A glutamine on one of the target's helices lay at the heart of this site, ringed by side chains of the starting nanobody. The target was a DUF6714 family protein from Enterobacter bugandensis.

Target sequence: MKKSIIVCMIHSAFNHPYVNLDHSEEWIRQLTPKAFSYYLPAYLKLIIDHYYDIDALTDTIISMLTPSLTNGSPRKTWINKNLNYFDIKQKEIIALALQYIYKQHSDQNAYHALNVYWNNFLGDKKRDNSEIYA

Starting nanobody: EVQLVESGGGLVQAGESLRLSCAASGSISGAEFSGWYRQPPGKQREGVAAIFSDGSTNYAESVKGRFAISKANAKNTVYLQMNSLRPEDTAVYYCKVQLSFRAYWGQGTQVTVSS

Structures and outcomes alike were computed, with the effect of each mutation inferred from a predicted interface and never measured. Residues are numbered sequentially along each chain, without an antibody numbering scheme.

That glutamine was the target's Gln108, and the nanobody met it with Phe33, Tyr37, Ala50 and Asn58. Elsewhere, the nanobody's CDR3 lay against the target's Asp59, Ser63 and Met64, while its framework residue Arg45 formed a salt bridge with the target's Asp55. Each mutant was built on the best design so far, the baseline, and compared with it.

Applied to the starting nanobody, arginine in place of Phe52 was predicted to be highly detrimental to binding. This CDR2 phenylalanine had packed against the target's Tyr111 and His112, and without it the mutant found no reliable pose. A flexible, charged chain was probably a poor substitute for a flat ring against those aromatic neighbours.

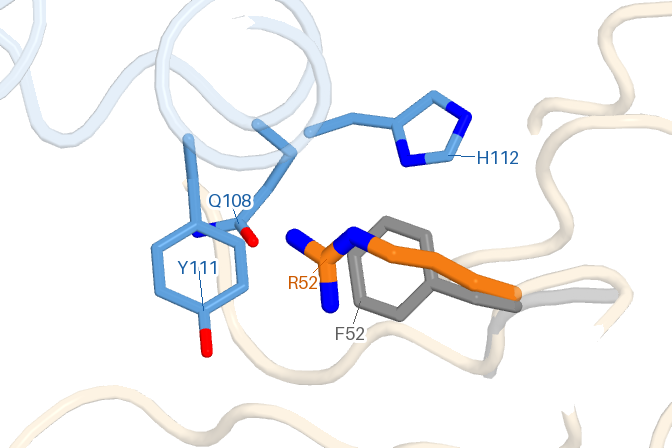
Arginine (orange) in place of Phe52 (gray), laid onto the earlier pose, with the target's Gln108, Tyr111 and His112 in blue. These views use one predicted model apiece and draw its polar contacts as dashes; the text follows the consensus of the predictions, so the two can differ.

Next came tyrosine in place of Lys96, and predicted binding worsened sharply. From the base of CDR3, the lysine had made a salt bridge with the target's Asp59 and a hydrogen bond to its Asn109. Tyrosine is bulkier and has no charge to offer the aspartate, which may be why the complex could no longer be placed with confidence.

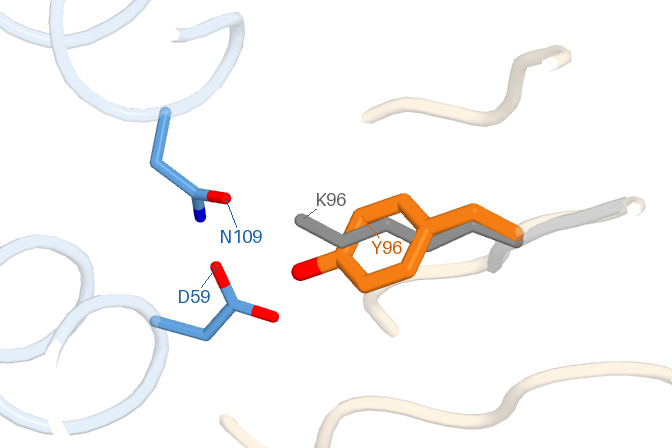
Tyrosine in place of Lys96, laid onto the earlier pose, near the target's Asp59 and Asn109.

I'd call histidine in place of Lys96 a heavy loser for predicted binding. The pose was again uncertain. Histidine can donate hydrogen bonds, but it is shorter than lysine and mostly uncharged at neutral pH, so it was unlikely to serve both Asp59 and Asn109 on the target.

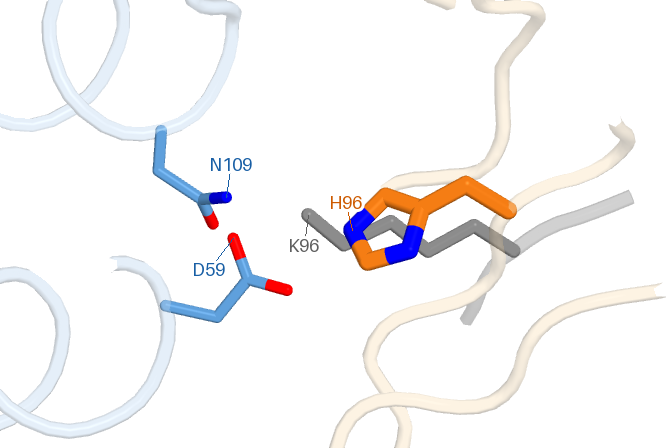
Histidine in place of Lys96, with the target's Asp59 and Asn109.

Aspartate in place of Phe101 improved predicted affinity. The CDR3 ring had rested on the target's Ser63 and Met64. The aspartate gave up that packing and made a backbone hydrogen bond with the target's Arg29, whose positive charge may also have suited an acid nearby. Farther off, the nanobody's Gly47 gained a backbone-to-backbone hydrogen bond with the target's His105. Asp101 was carried forward.

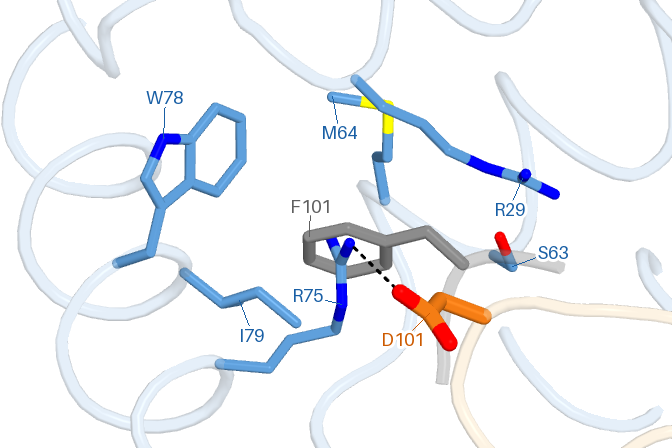
Aspartate in place of Phe101, among the target's Arg29, Ser63, Met64, Arg75, Trp78 and Ile79.

With glutamine in place of Ala50, the mutant was a far worse predicted binder than the baseline. The alanine's methyl group, in CDR2, had sat against the target's Gln108. No dependable pose emerged with the longer side chain, suggesting that there was little spare room.

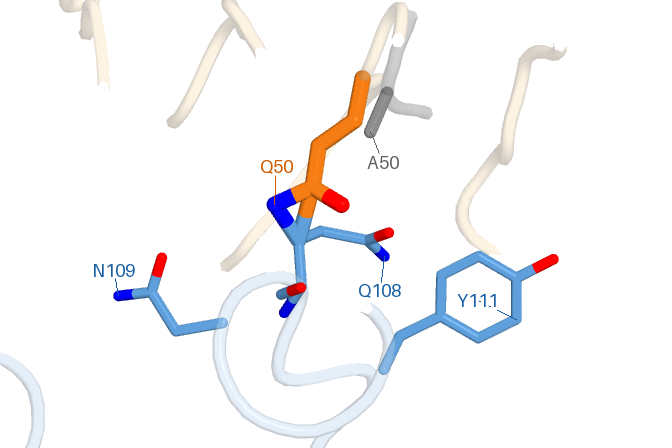
Glutamine in place of Ala50, beside the target's Gln108, Asn109 and Tyr111.

Applied together in CDR2, aspartate in place of Asn58 and tryptophan in place of Tyr59 were predicted to be detrimental. In the baseline, Asn58 had hydrogen-bonded to the target's Tyr102 and Gln108 and packed on its Tyr111. Aspartate kept contact with both tyrosines but lost the bond to Gln108, perhaps because it lacks the amide's donor group. The nanobody's Tyr59 had only grazed Tyr102, and tryptophan made no lasting contact. New backbone bonds from the nanobody's Trp36 and Ala49 to Gln108 did not rescue the mutant, whose Glu32 also lost a bond to the target's His112. Either mutation could have been responsible.

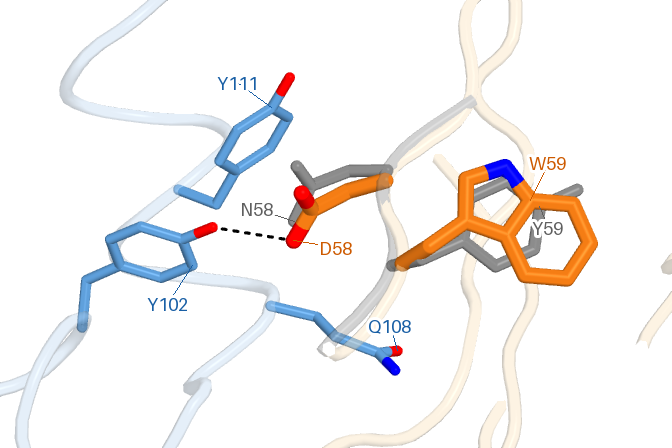
Aspartate in place of Asn58 and tryptophan in place of Tyr59, with the target's Tyr102, Gln108 and Tyr111.

The following mutant carried alanine in place of Ser100 and glycine in place of Arg102, and its modelled binding fell steeply. The serine had lightly brushed the target's Ser63 and Arg75, while the arginine had sat near a like charge, the target's Arg29. Removing that repulsion might have helped, yet no convincing pose remained. Glycine may have loosened CDR3, or the serine's hydroxyl may have mattered more than its contacts suggested.

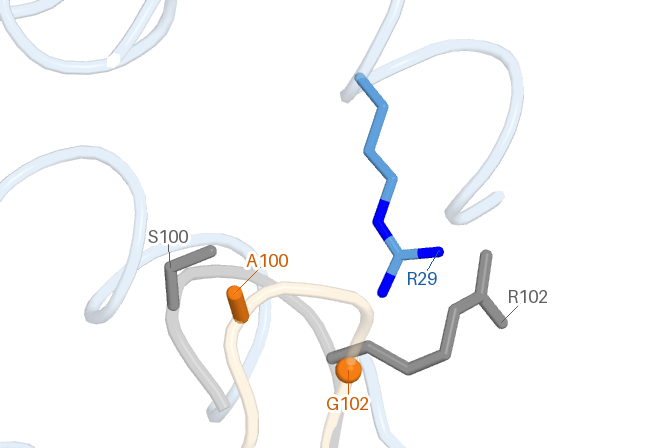
Glycine in place of Arg102 and alanine in place of Ser100, laid onto the earlier pose, with the target's Arg29.

I'd call isoleucine in place of Phe52, paired with serine in place of Ala103, a loser by a wide margin in the prediction. The nanobody had no settled position on the target. Isoleucine is hydrophobic but lacks the flat face that had met the target's Tyr111 and His112, whereas Ala103 had made only glancing contact with its Asp59. The missing ring was the likelier cause, though the pair could not prove it.

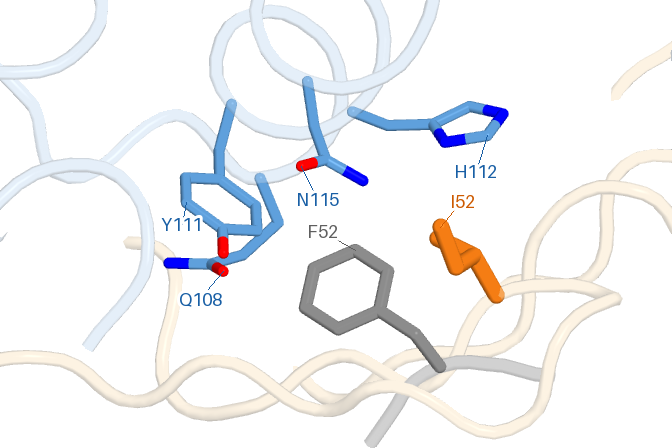
Isoleucine in place of Phe52, with the target's Gln108, Tyr111, His112 and Asn115.

Glutamate in place of Lys96 greatly weakened predicted affinity and left the pose unresolved. It put a negative charge where the lysine had paired with the target's Asp59 and bonded to its Asn109. Taken with tyrosine and histidine, this pointed to a need for a long, positively charged side chain.

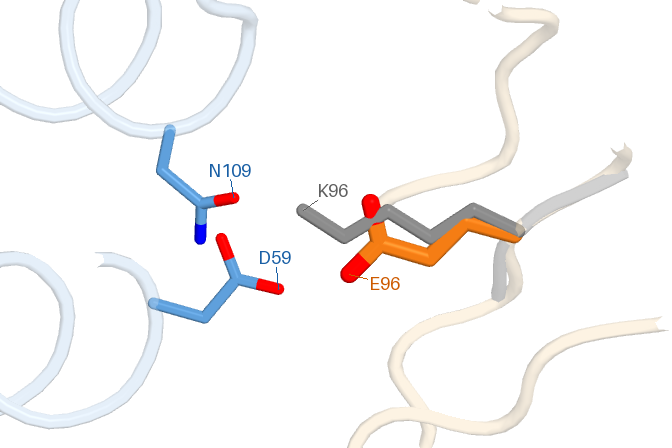
Glutamate in place of Lys96, laid onto the earlier pose, near the target's Asp59 and Asn109.

With glutamine in place of Asn58 and tryptophan in place of Asp101, the mutant was a far better predicted binder than the baseline. Where aspartate had offered a backbone bond to the target's Arg29, tryptophan packed against Arg29, Ser63, Met64, Arg75 and Trp78 and made a backbone bond with Thr60. An indole suits such a patch, since it can lie against both nonpolar groups and arginines, and it reached residues that the original phenylalanine had not.

The nanobody's Gln58 stayed on the target's Tyr111 but lacked the asparagine's bonds to Tyr102 and Gln108. Its Glu32 exchanged a bond to the target's His112 for one to Thr70 and a salt bridge with Arg75. Its Trp36 gained a backbone bond to Gln108, and its Gly47 lost the one to His105. The contacts pointed to tryptophan as the main contributor, although it was not tested alone. Both mutations entered the baseline.

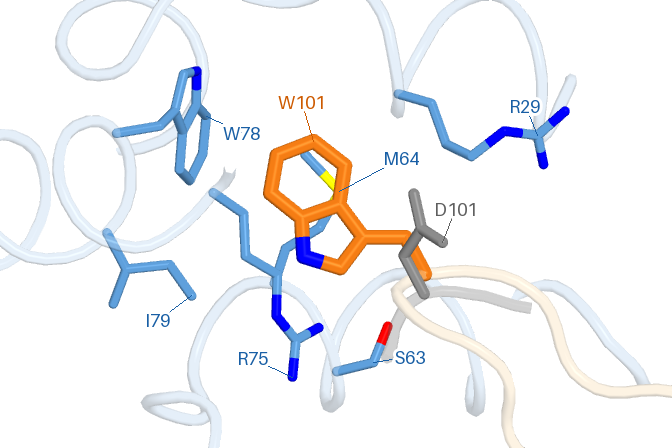
Tryptophan in place of Asp101, among the target's Arg29, Ser63, Met64, Arg75, Trp78 and Ile79.

Applied to this baseline, asparagine in place of Phe33 and leucine in place of Ala50 were predicted to be strongly detrimental. The CDR1 phenylalanine had covered the target's Gln108, Asn109 and His112, and the alanine had also touched Gln108. One mutation removed a broad ring and the other added bulk to a seemingly tight spot, so either might explain why no stable placement was found.

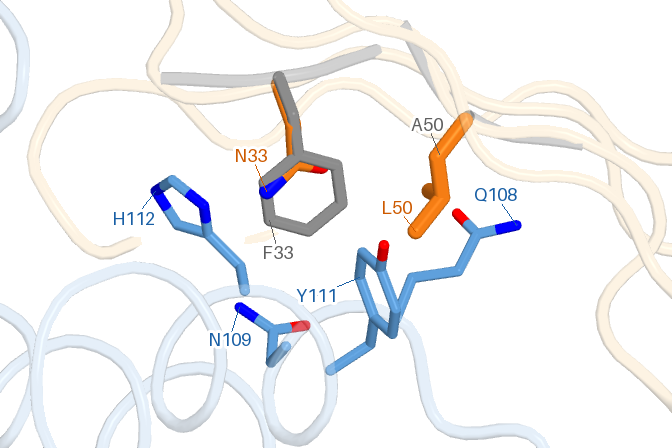
Asparagine in place of Phe33 and leucine in place of Ala50, laid onto the earlier pose, with the target's Gln108, Asn109, Tyr111 and His112.

Then came glutamate in place of Ser53, and predicted binding worsened. The CDR2 serine had only skimmed the target's Leu69 and Thr70. Glutamate made a hydrogen bond to Thr70, but the nanobody's Glu32 lost its own bond to that residue, along with its contacts to the target's Ser68. The two acids may have competed for the same loop, so that the new bond cost more than it gave.

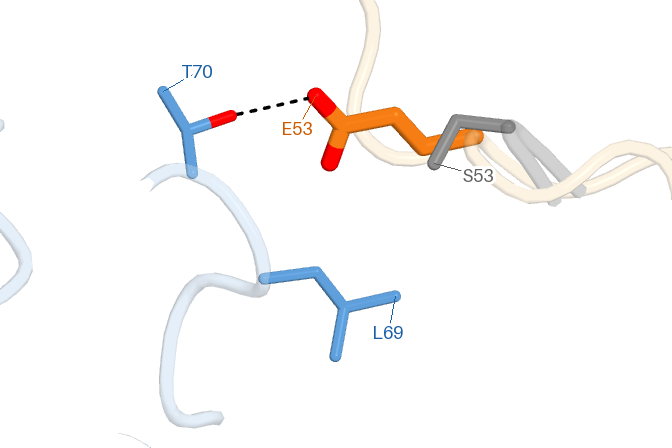
Glutamate in place of Ser53, next to the target's Leu69 and Thr70.

I'd call asparagine in place of Ser53, with proline in place of Arg102, a decisive loser for modelled binding. The serine had scarcely met the target, and the arginine had packed on the target's Arg29 despite their shared charge. The mutant had no trustworthy pose. Proline could have distorted CDR3 right beside Trp101, but the asparagine could not be ruled out.

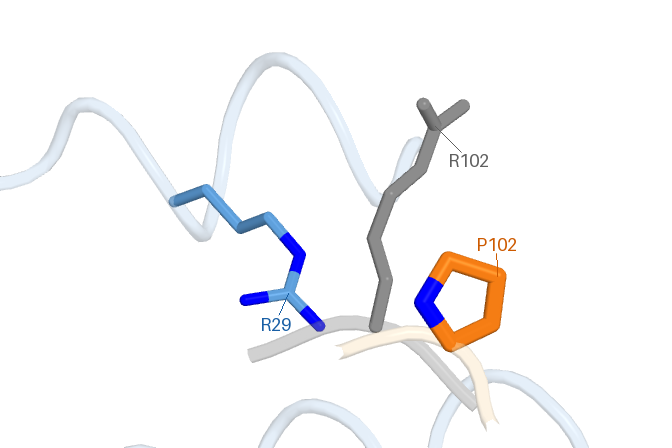
Proline in place of Arg102, near the target's Arg29.

Glutamate in place of Gln58 severely weakened predicted affinity. The glutamine had packed on the target's Tyr111, and its nearly identically shaped replacement gave no clear pose. Since the mutant with aspartate here had also lost ground, this part of the target seemed to prefer a neutral amide to an acid.

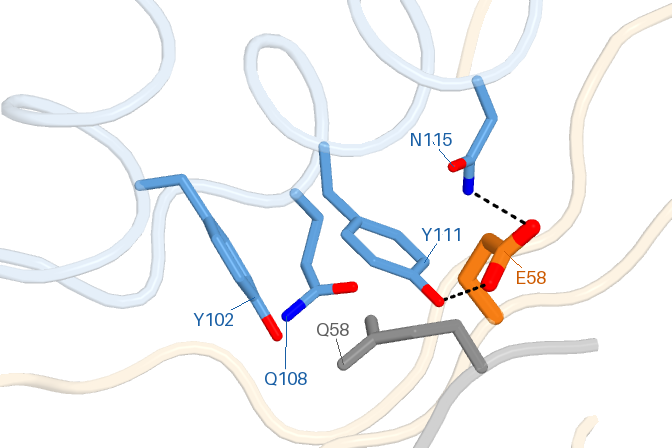
Glutamate in place of Gln58, with the target's Tyr102, Gln108, Tyr111 and Asn115.

With proline in place of Trp101, the mutant was a much poorer predicted binder than the baseline, and its docking was uncertain. Proline could not cover the target's patch from Arg29 to Trp78. Lost bulk was probably only part of the reason, because the small aspartate had done well here. Proline also restricts the backbone and lacks its amide hydrogen, and both aspartate and tryptophan had made backbone bonds with the target.

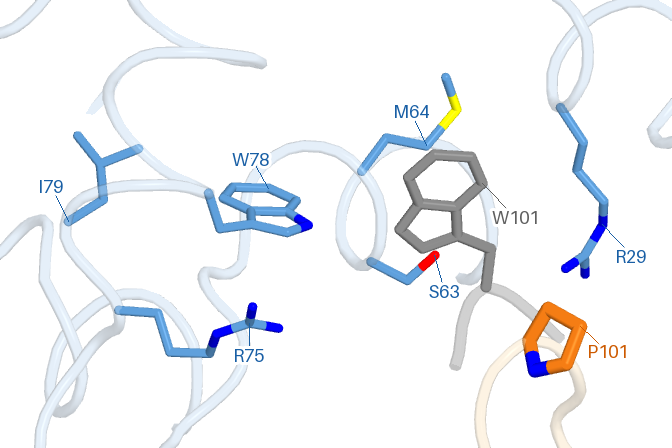
Proline in place of Trp101, among the target's Arg29, Ser63, Met64, Arg75, Trp78 and Ile79.

Applied to the same baseline, methionine in place of Arg102 was predicted to be about neutral for binding. It kept the packing on the target's Arg29 without the like charge, while the nanobody's Ser100 traded a backbone bond to the target's Arg75 for packing against it. Removing the charge was apparently not enough to help, and the baseline kept its arginine.

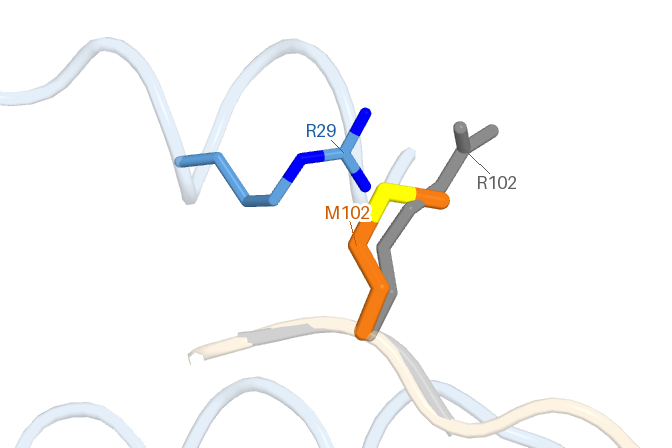
Methionine in place of Arg102, against the target's Arg29.

Another mutant combined arginine in place of Phe52 with arginine in place of Gln98, and computed binding dropped sharply. The ring on the target's Tyr111 and His112 was gone, as was the CDR3 glutamine that had hydrogen-bonded to its Asn109, and no credible pose formed. Arg52 alone had been very damaging earlier, so this said little about position 98.

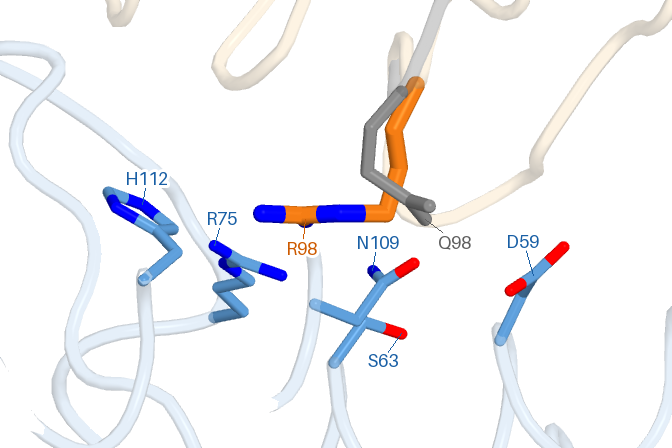
Arginine in place of Gln98, laid onto the earlier pose, with the target's Asp59, Ser63, Arg75, Asn109 and His112.

I'd call valine in place of Gly30, together with threonine in place of Arg102, a winner for predicted binding. The CDR1 glycine had just brushed the target's Thr70, and valine made no consistent contact. Threonine removed the like charge near the target's Arg29 but hardly touched that residue, and the nanobody's Ser100 lost its backbone bond to the target's Arg75. These contacts did not explain the gain, and methionine had already removed the charge without benefit. The branched side chains may have steadied their loops, but neither could be credited separately. Both were kept.

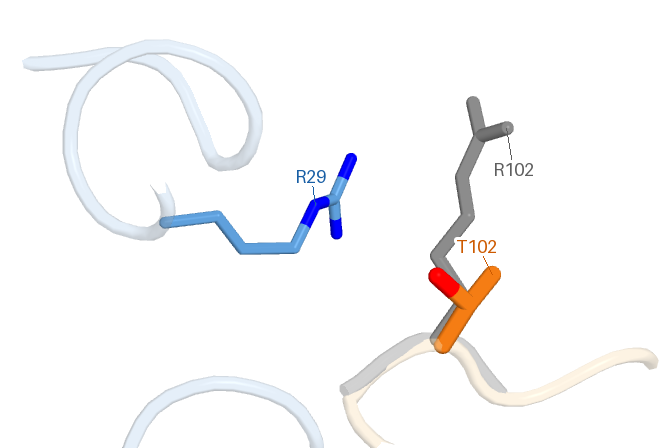
Threonine in place of Arg102, near the target's Arg29.

This last mutant was the best design overall, predicted to bind far better than the start and with a confidently modelled interface. It carried valine in place of Gly30, glutamine in place of Asn58, tryptophan in place of Phe101 and threonine in place of Arg102.

Final nanobody: EVQLVESGGGLVQAGESLRLSCAASGSISVAEFSGWYRQPPGKQREGVAAIFSDGSTQYAESVKGRFAISKANAKNTVYLQMNSLRPEDTAVYYCKVQLSWTAYWGQGTQVTVSS

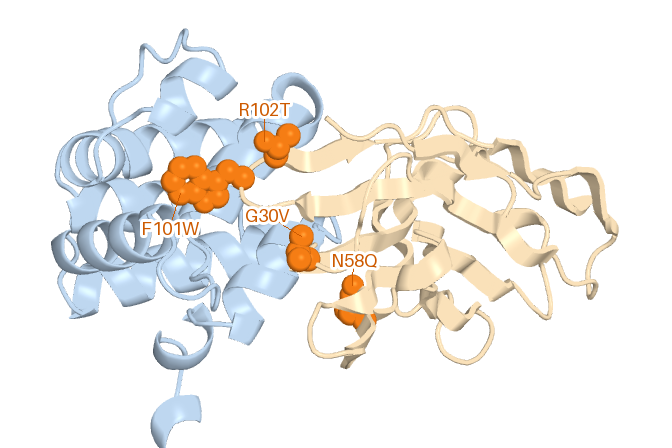
The whole final complex, with the target in pale blue, the nanobody in pale orange and the side chains that differ from the start as orange spheres.

For a binder to this target, the predictions favored a lysine at position 96 to engage the target's Asp59 and Asn109, and an aromatic ring at 52 against its Tyr111 and His112. They favored a small residue at 50 beside the target's Gln108 and a neutral amide at 58, where the final glutamine packed on Tyr111 and bonded to Tyr102. The best designs had tryptophan at 101, which in the final complex spanned the target's Arg29, Ser63, Met64, Arg75, Trp78 and Ile79. The nanobody's Phe33 and Gln98 also held the region around the target's Asn109, though neither was changed alone, and its framework supplied untested contacts from Tyr37 to Gln108 and from Arg45 to Asp55.

Position 102 accepted methionine and, alongside Val30, threonine, while the paired mutants with glycine or proline there fared badly. The predictions argued against giving up the positive charge at 96 or the ring at 52, and against bulk at 50, acids at 53 or 58, and proline at 101.